Researcher: The target is [ribosomal protein bS18]-alanine N-acetyltransferase from Cyanophyceae.

Target sequence: MILRRLTVEDLAAVLALDHLALKGWWSPGQYQEELQKSHTLFVGGEQGATLVSMGAAWLILDETHIVLLAVHPQYRGKGWGRLTLNYLLQTAPPTMRHTTLEVRSQNAIALNLYQSLGFQILGRRPHYYQKPEDDALILWRHQEPTLGGD

Starting minibinder sequence: MKKIKAIIIEVRPDQINEEALKKIREELEKKLKEAGISEENRRKALFAAKYLYIRAKKEGKDSPIEVDEIEIDVELDETKDEIIIRVKKKQ

Here is the predicted structure of the unmutated complex.
């Protein structure tokens, strides 16, 4: 099991995982752009030669905005979501004060995962998701900036 | 709890910056205090407004966020170089 940052060289694997897990969250061009941006933190988990999970966040001012988290369908229920999310949080710059994300109000499994990692519900955006329609719960996590890793 | 009117903050909408966020925080905090909102709910509302501002500029999506008894909406009016923050008490 390896957790690492993803680069544009991983585009093919990212597109394959997006197809399987997210069914076209971003276009191929958007993935290519995001994998090259200095302000996008893009991480993934590998088992053997297979990319089995990925996560991406926008780094804006002192905030980390998690914008996708995906686990390969055949590797779900094995802790890859938690490992990938933890790695993303640990890899984010130590100057970040907050992490935020959106989750479907009906996704109890993801909500439990995020809350176990210290996220709290900030609010709700009604009718944010479609197919099926659902609200988004907006979660946030506060972290005091560290003075550097010892 | 009093109804809170729209707060209009004139900033450039084409990039995210600390000056816009400072204006948003200061004006919103003032209005929330005048409306008698608790300190805890003011902190949540300030973060929610910042979140919406960032997401509106980054994604172009405009939808309100409900934070306890408060509804917050952010609109970017690029024709007037204005950010409109609407805050109201939920029914």
């Amino acid at each position: 099991m390896i957790l690492r940052r993803l680069t544009v060289e991983d585009l093919a694997a990212v597109l394959a995982l997006d197809h399987l897990a997210l069914k076209g969250w971003w276009s191929p061009g958007q993935y290519q752009e995001e994998l090259q941006k200095s302000h996008t933190l893009f991480v993934g988990g590998e088992q053997g030669a297979t990319l089995v999970s990925m996560g991406a966040a926008w780094l804006i001012l002192d905030e980390t905005h998690i914008v996708l988290l995906a686990v390969h369908p055949q590797y779900r229920g094995k802790g890859w979501g938690r490992l990938t999310l933890n790695y993303l949080l640990q890899t984010a710059p130590p100057t970040m004060r907050h992490t935020t994300l959106e989750v479907r109000s009906q996704n109890a499994i993801a909500l439990n995962l995020y809350q176990s990692l210290g996220f709290q519900i900030l609010g709700r955006r009604p009718h944010y998701y479609q197919k099926p329609e659902d609200d988004a719960l907006i979660l946030w996590r506060h972290q005091e900036p560290t003075l550097g890793g010892d | 709890m009093k109804k809170i009117k729209a707060i209009i903050i004139e900033v450039r909408p084409d990039q995210i910056n600390e000056e816009a966020l400072k204006k948003i925080r200061e004006e919103l905090e003032k209005k929330l205090k005048e409306a008698g909102i608790s300190e805890e709910n003011r902190r949540k509302a300030l973060f929610a407004a910042k979140y919406l501002y960032i997401r509106a500029k980054k994604e172009g999506k405009d939808s309100p966020i409900e934070v306890d008894e408060i509804e917050i909406d952010v609109e970017l009016d690029e024709t007037k170089d204005e950010i409109i923050i609407r805050v109201k008490k939920k029914q």

Modeller: All structures and binding changes here are computed predictions, not laboratory measurements.

Researcher: Would Pro64Ala + Glu66Pro strengthen the binder's grip?

Modeller: No, the predicted grip is far weaker, with no reliable placement on the target. Both sit in the binder's second strand. Pro64 only grazes the target, but Glu66 makes a backbone hydrogen bond and a salt bridge with target Arg124. Proline lacks both an amide hydrogen and a charge, so it may break that pairing.

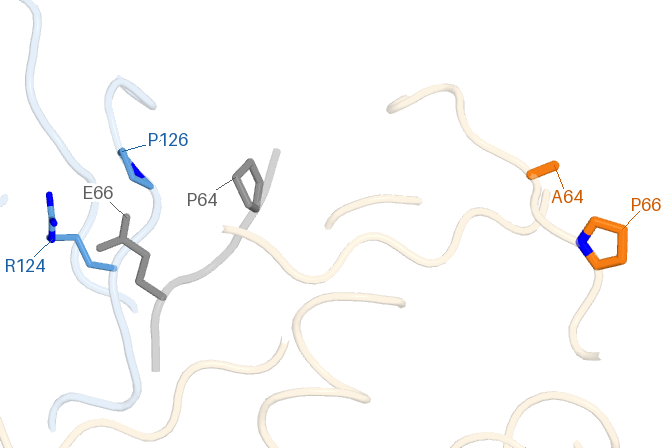
Glu66Pro and Pro64Ala laid onto the earlier pose near target Arg124 and Pro126, with old side chains gray, new ones orange and target residues blue. In every panel, a dashed line is a polar contact in that particular model; the text follows the consensus of the predictions, so the two can differ.

Researcher: Is Leu52Asp + Ile65Leu a stronger binder than the baseline, our best design so far?

Modeller: No, it is predicted to be far weaker, again without a dependable pose. Leu52, in the binder's second helix, brushes target Arg125, while Ile65, in its second strand, rests on target Gly123, Arg125 and Ile138. Aspartate may disrupt hydrophobic packing, or leucine's different branching may fit poorly.

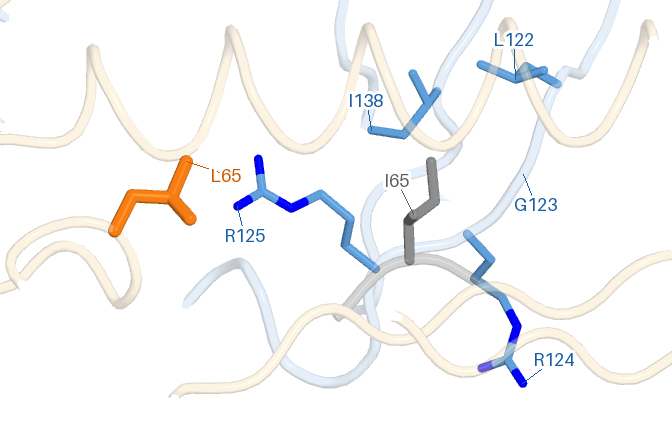
Ile65Leu laid onto the earlier pose near target Gly123, Arg125 and Ile138.

Researcher: Should Ala48Phe + Glu59Tyr count as a downgrade?

Modeller: Yes, a predicted downgrade. In the second helix, Phe48 reaches target Leu122, Gly123 and Ile138, where alanine only grazed Leu122, and Tyr59 keeps glutamate's contact with target Trp58. However, binder Ile16, Lys44 and Phe47 lose contacts, suggesting that the added bulk displaces other packing.

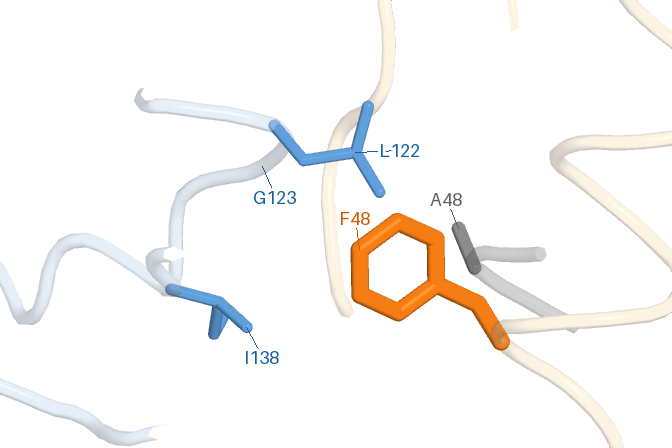
Ala48Phe with target Leu122, Gly123 and Ile138.

Researcher: In what direction would Phe47Asn + Glu59Leu move binding?

Modeller: Predicted binding stays put, so the baseline stands. Phe47, in the second helix, covers target Glu63, His98, Thr100, Leu122 and Trp140. Asparagine keeps only Leu122 and Trp140, while Leu59 still meets target Trp58. The aromatic ring seems dispensable.

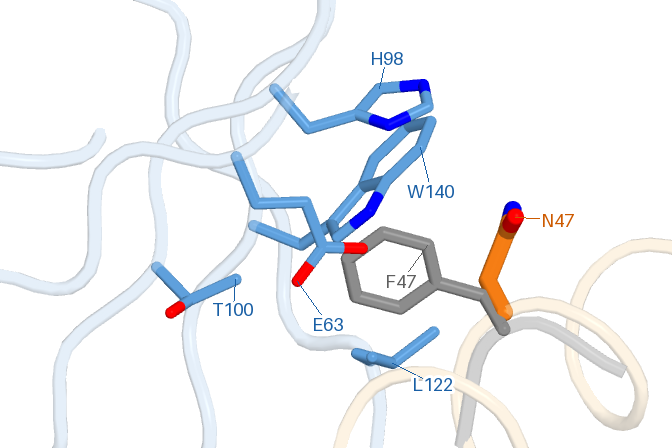
Phe47Asn with target Glu63, His98, Thr100, Leu122 and Trp140.

Researcher: Does Ala48Gln + Lys61Arg make the binder stick better?

Modeller: No, predicted binding is much worse, and no trustworthy pose emerges. Binder Ala48 lies close to target Leu122, and Lys61, in a loop, skims target Tyr128. Arginine preserves the charge, so crowding by the larger, polar glutamine is my tentative suspect.

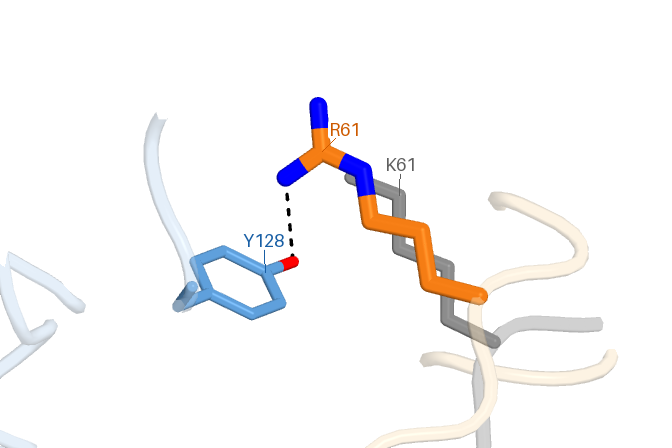
Lys61Arg with target Tyr128.

Researcher: Would Phe47Met + Arg55Glu tighten the grip?

Modeller: No, it loosens the modelled grip. Met47 retains target His98, Leu122 and Trp140. Arg55, in the same helix, forms a salt bridge with target Glu102, whereas glutamate puts like charges together there. Its new bridge to target Arg125 apparently does not compensate.

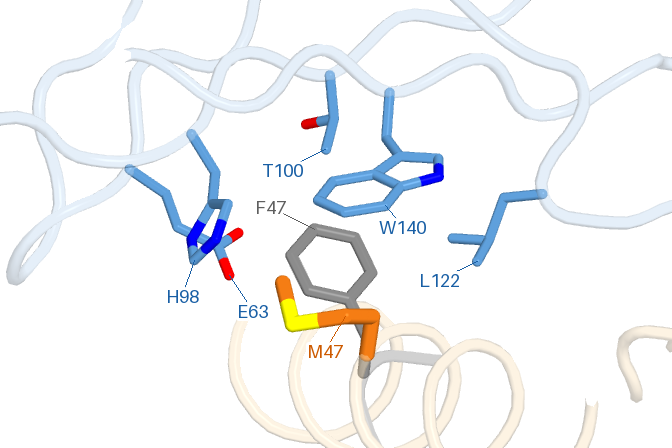
Phe47Met with target His98, Leu122 and Trp140.

Researcher: Is Arg55His + Ile65Glu stronger than the baseline?

Modeller: No, it is computed to be far weaker, and the binder shifts. His55 trades the bridge to target Glu102 for contacts with target Glu63 and His65. Binder Glu65 finds no lasting partner, and binder Ile83 now bonds to the backbone of target Arg124. A charge probably suits the site beside target Ile138 poorly.

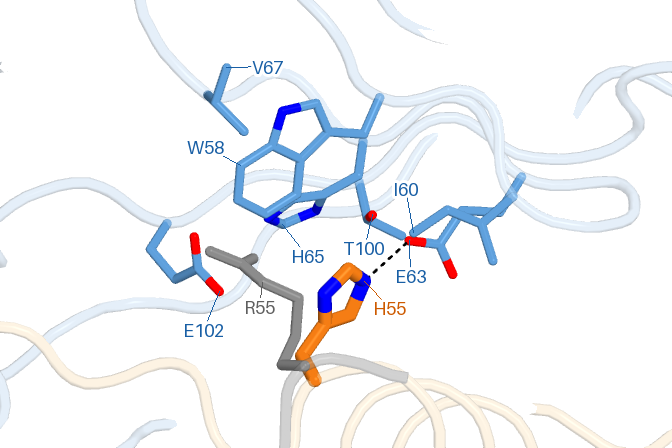
Arg55His with target Glu63, His65 and Glu102.

Researcher: Is Ile54Gln + Lys61Trp a step down?

Modeller: Yes, the prediction is a step down. Gln54, in the second helix, meets target Ile60 and His65 as isoleucine does, but a polar amide may be a poorer partner for Ile60. Trp61 makes no consistent contact, and binder Ile16 and Lys58 lose packing on target Leu61 and Ile60, respectively.

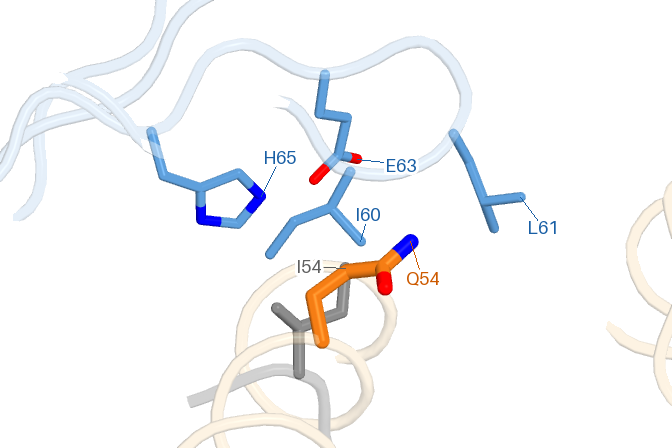
Ile54Gln with target Ile60 and His65.

Researcher: Which way would Lys50Asn + Lys58Arg move binding?

Modeller: Downward, in the prediction. Both lie in the second helix. Lys50 forms salt bridges with target Asp62 and Glu63, which short, neutral asparagine cannot. Arg58 keeps lysine's contact with target Trp58 but loses Ile60. Either loss could matter.

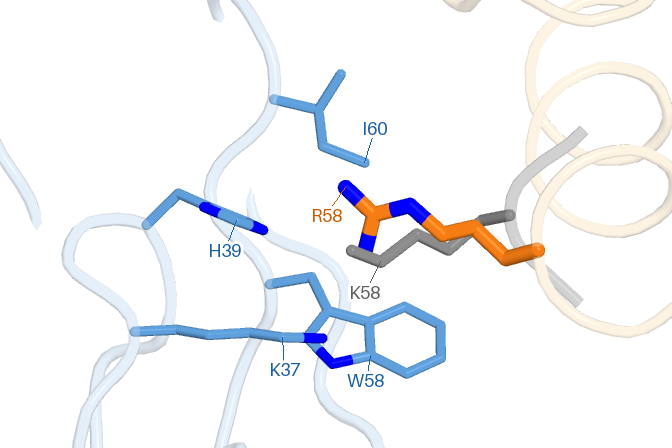
Lys58Arg with target Lys37, Trp58 and Ile60.

Researcher: Does Ala48Glu + Lys50Glu improve binding?

Modeller: No, predicted binding is far worse, with no credible pose. Glu50 would face target Asp62 and Glu63, presumably turning attraction into repulsion, while Glu48 would bring a charge beside the target's hydrophobic Leu122.

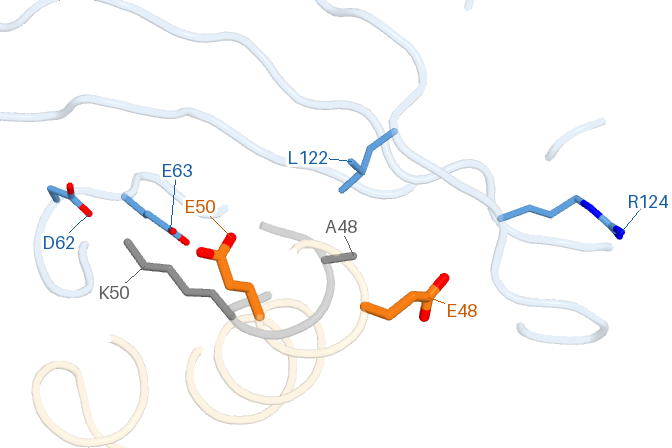
Lys50Glu and Ala48Glu laid onto the earlier pose near target Asp62, Glu63 and Leu122.

Researcher: Would Lys58Trp + Glu66Gln strengthen the hold?

Modeller: No, the expected hold is about the same, and neither replacement is kept. The binder's new tryptophan removes a positive charge near target Lys37 and adds His39 to the packing on target Trp58 and Ile60. But the pose shifts, and Gln66 loses its hold on target Arg124. Gains and losses may cancel.

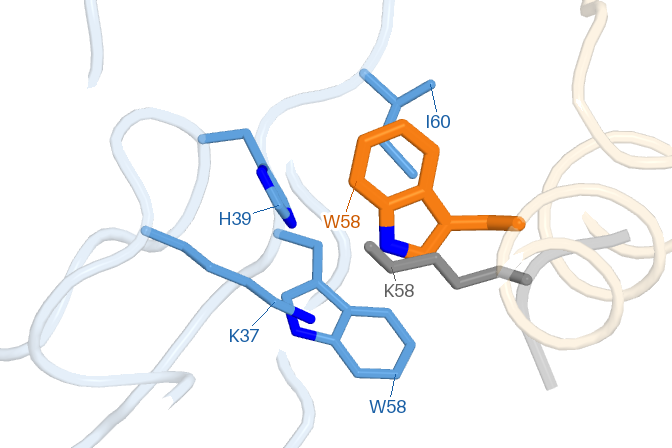
Lys58Trp with target Lys37, His39, Trp58 and Ile60.

Researcher: Is Phe47Leu + Lys61Arg stronger than the baseline?

Modeller: No, it is predicted to be equivalent, so the starting design stays. Leu47 keeps just target Leu122 and Trp140, and Arg61 has no persistent partner. Arginine being tolerated here points toward Ala48Gln as the trouble in their earlier pairing.

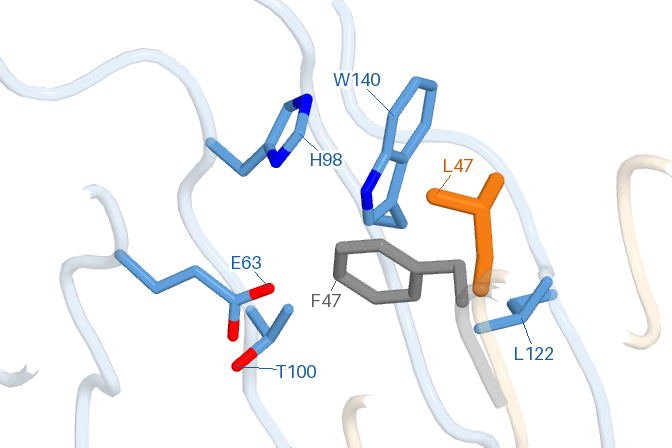
Phe47Leu with target Leu122 and Trp140.

Researcher: Should Glu18Pro + Phe47Arg be considered a downgrade?

Modeller: No, a predicted upgrade, and it becomes the baseline. Pro18, in the first helix, largely withdraws from target Leu61. Arg47 lies against target Leu122 and Trp140, as asparagine and leucine did. Binder Arg55 gains packing on target His65 and a hydrogen bond to Tyr128, though binder Glu66 loses its salt bridge. The binder may seat better overall, but neither replacement can be credited alone.

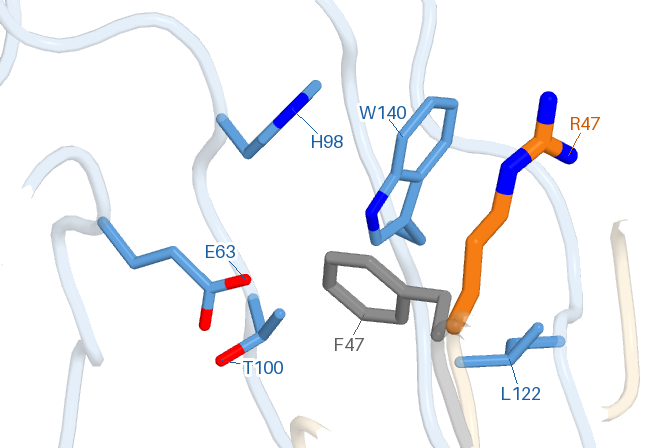
Phe47Arg with target Leu122 and Trp140.

Researcher: In what direction would Lys58Met + Pro64Ser move binding?

Modeller: Upward, as modelled, and both are carried into the baseline. Met58 removes the charge near target Lys37 and reaches His39 as well as Trp58 and Ile60, a patch that plausibly suits a flexible, neutral chain. Ser64, like proline, only skims the target, but could affect the strand's shape. Binder Leu52 also settles against target Arg125.

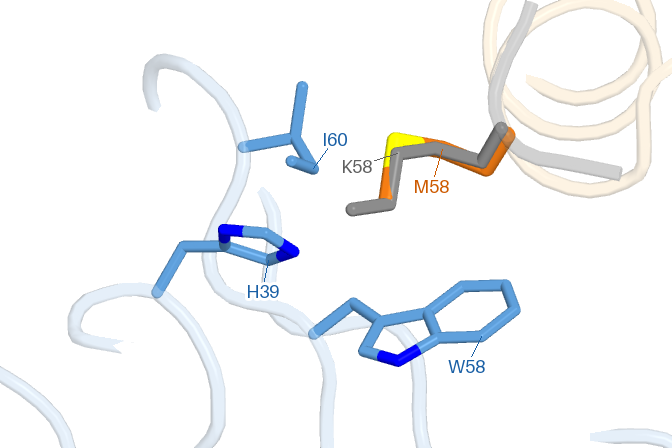
Lys58Met with target His39, Trp58 and Ile60.

Researcher: Does Ala48Ile + Glu66Gln make it stick better?

Modeller: No, predicted binding is much worse. Ile48 touches target Leu122, as alanine now does, and Gln66 keeps the backbone bond to target Arg124. Binder Lys44, Leu52 and Arg55 lose some packing, perhaps through crowding at 48, but the contacts hardly explain so large a drop.

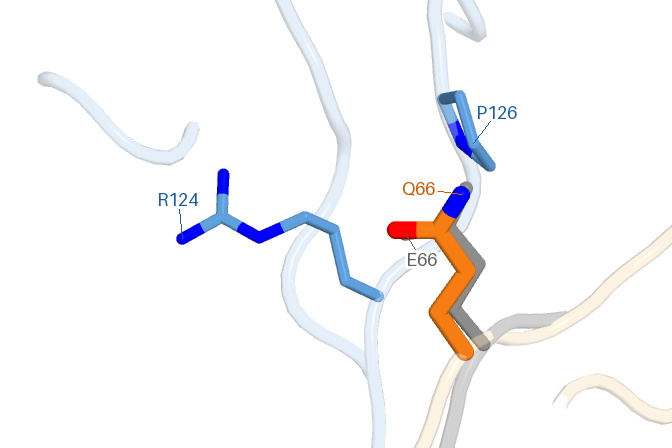
Glu66Gln with target Arg124 and Pro126.

Researcher: Would Ala48Gly + Ile65Met strengthen the grip?

Modeller: No, the computed grip is far weaker, and the binder's placement is uncertain. Glycine removes the methyl against target Leu122 and may loosen the helix. Methionine lacks isoleucine's strand-favoring branch and may fit less well against target Gly123, Arg125 and Ile138.

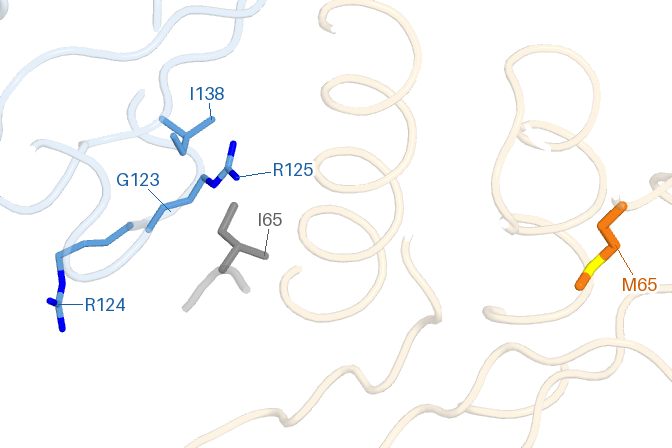
Ile65Met laid onto the earlier pose near target Gly123, Arg125 and Ile138.

Researcher: Is Lys50Ile + Tyr51Phe stronger than the baseline?

Modeller: No, it is predicted to be weaker. Ile50 gives up the bridges to target Asp62 and Glu63. Phe51, next along the helix, still packs against target Thr100, Arg125 and Ile138, but without tyrosine's hydroxyl it loses hydrogen bonds to Glu102 and Arg125. Binder Arg47 picks up target Glu63 and His98, apparently too little to compensate.

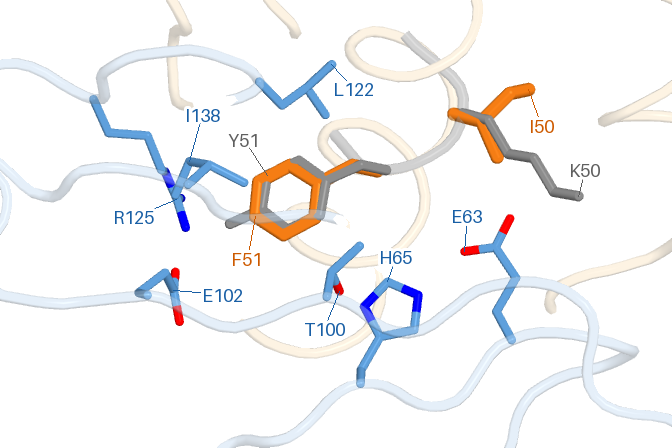
Tyr51Phe and Lys50Ile with target Glu63, Thr100, Glu102, Arg125 and Ile138.

Researcher: Is Met58Leu + Ser64Gly a downgrade?

Modeller: Yes, a large predicted downgrade. Leu58 keeps target Trp58 and Ile60 but misses His39, and binder Lys44 and Leu52 lose contacts. Gly64 remains marginal to the interface but may make the strand too flexible. The contact changes look modest for such a fall.

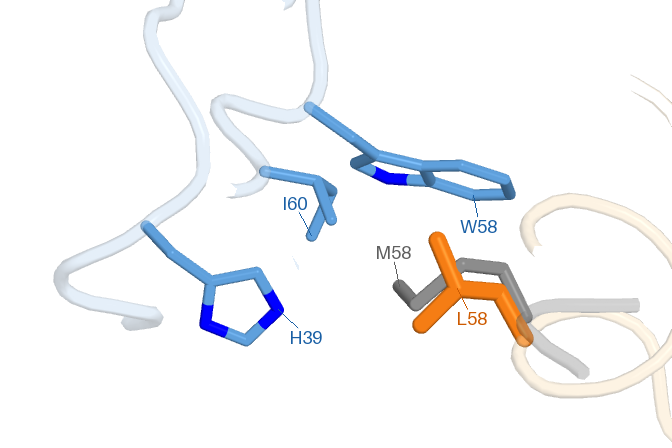
Met58Leu with target His39, Trp58 and Ile60.

Researcher: Which design comes out best overall?

Modeller: The one carrying Glu18Pro + Phe47Arg + Lys58Met + Pro64Ser. It is predicted to bind far better than the start, with a confidently modelled interface.

Final sequence: MKKIKAIIIEVRPDQINPEALKKIREELEKKLKEAGISEENRRKALRAAKYLYIRAKMEGKDSSIEVDEIEIDVELDETKDEIIIRVKKKQ

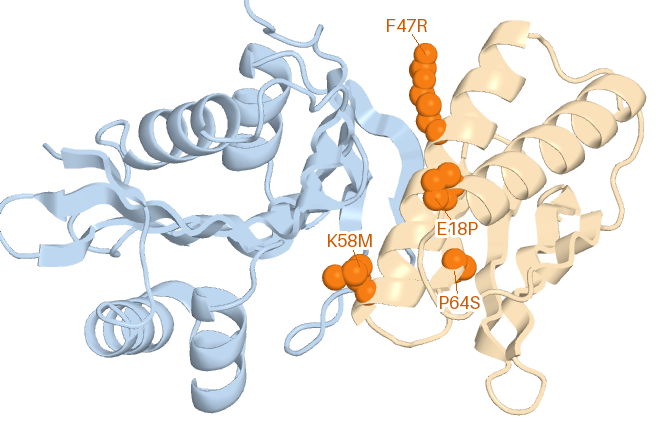
The final complex, with the target pale blue, the binder pale orange and side chains that differ from the start as orange spheres.

Researcher: What does this target want from a binder?

Modeller: The predictions favor a helix and strand laid against the target's strands, though paired replacements leave each position's role an inference. On the binder's helix, they favor Lys50 facing target Asp62 and Glu63, Arg55 facing Glu102, and Tyr51 supplying both a ring and a hydroxyl beside Glu102 and Arg125. Hydrophobic Ile54 and a long, neutral Met58 suit the patch around target Trp58 and Ile60. Beside target Leu122, binder position 48 does best as alanine, while 47 tolerates varied side chains, with arginine in the best design.

On the binder's strand, they favor Ile65 against target Gly123, Arg125 and Ile138, and a backbone at 66 free to bond with target Arg124. They disfavor losing the positive charge at binder 50 or 55, changing Ala48 or Ile65, and putting glycine at 64 or proline at 66.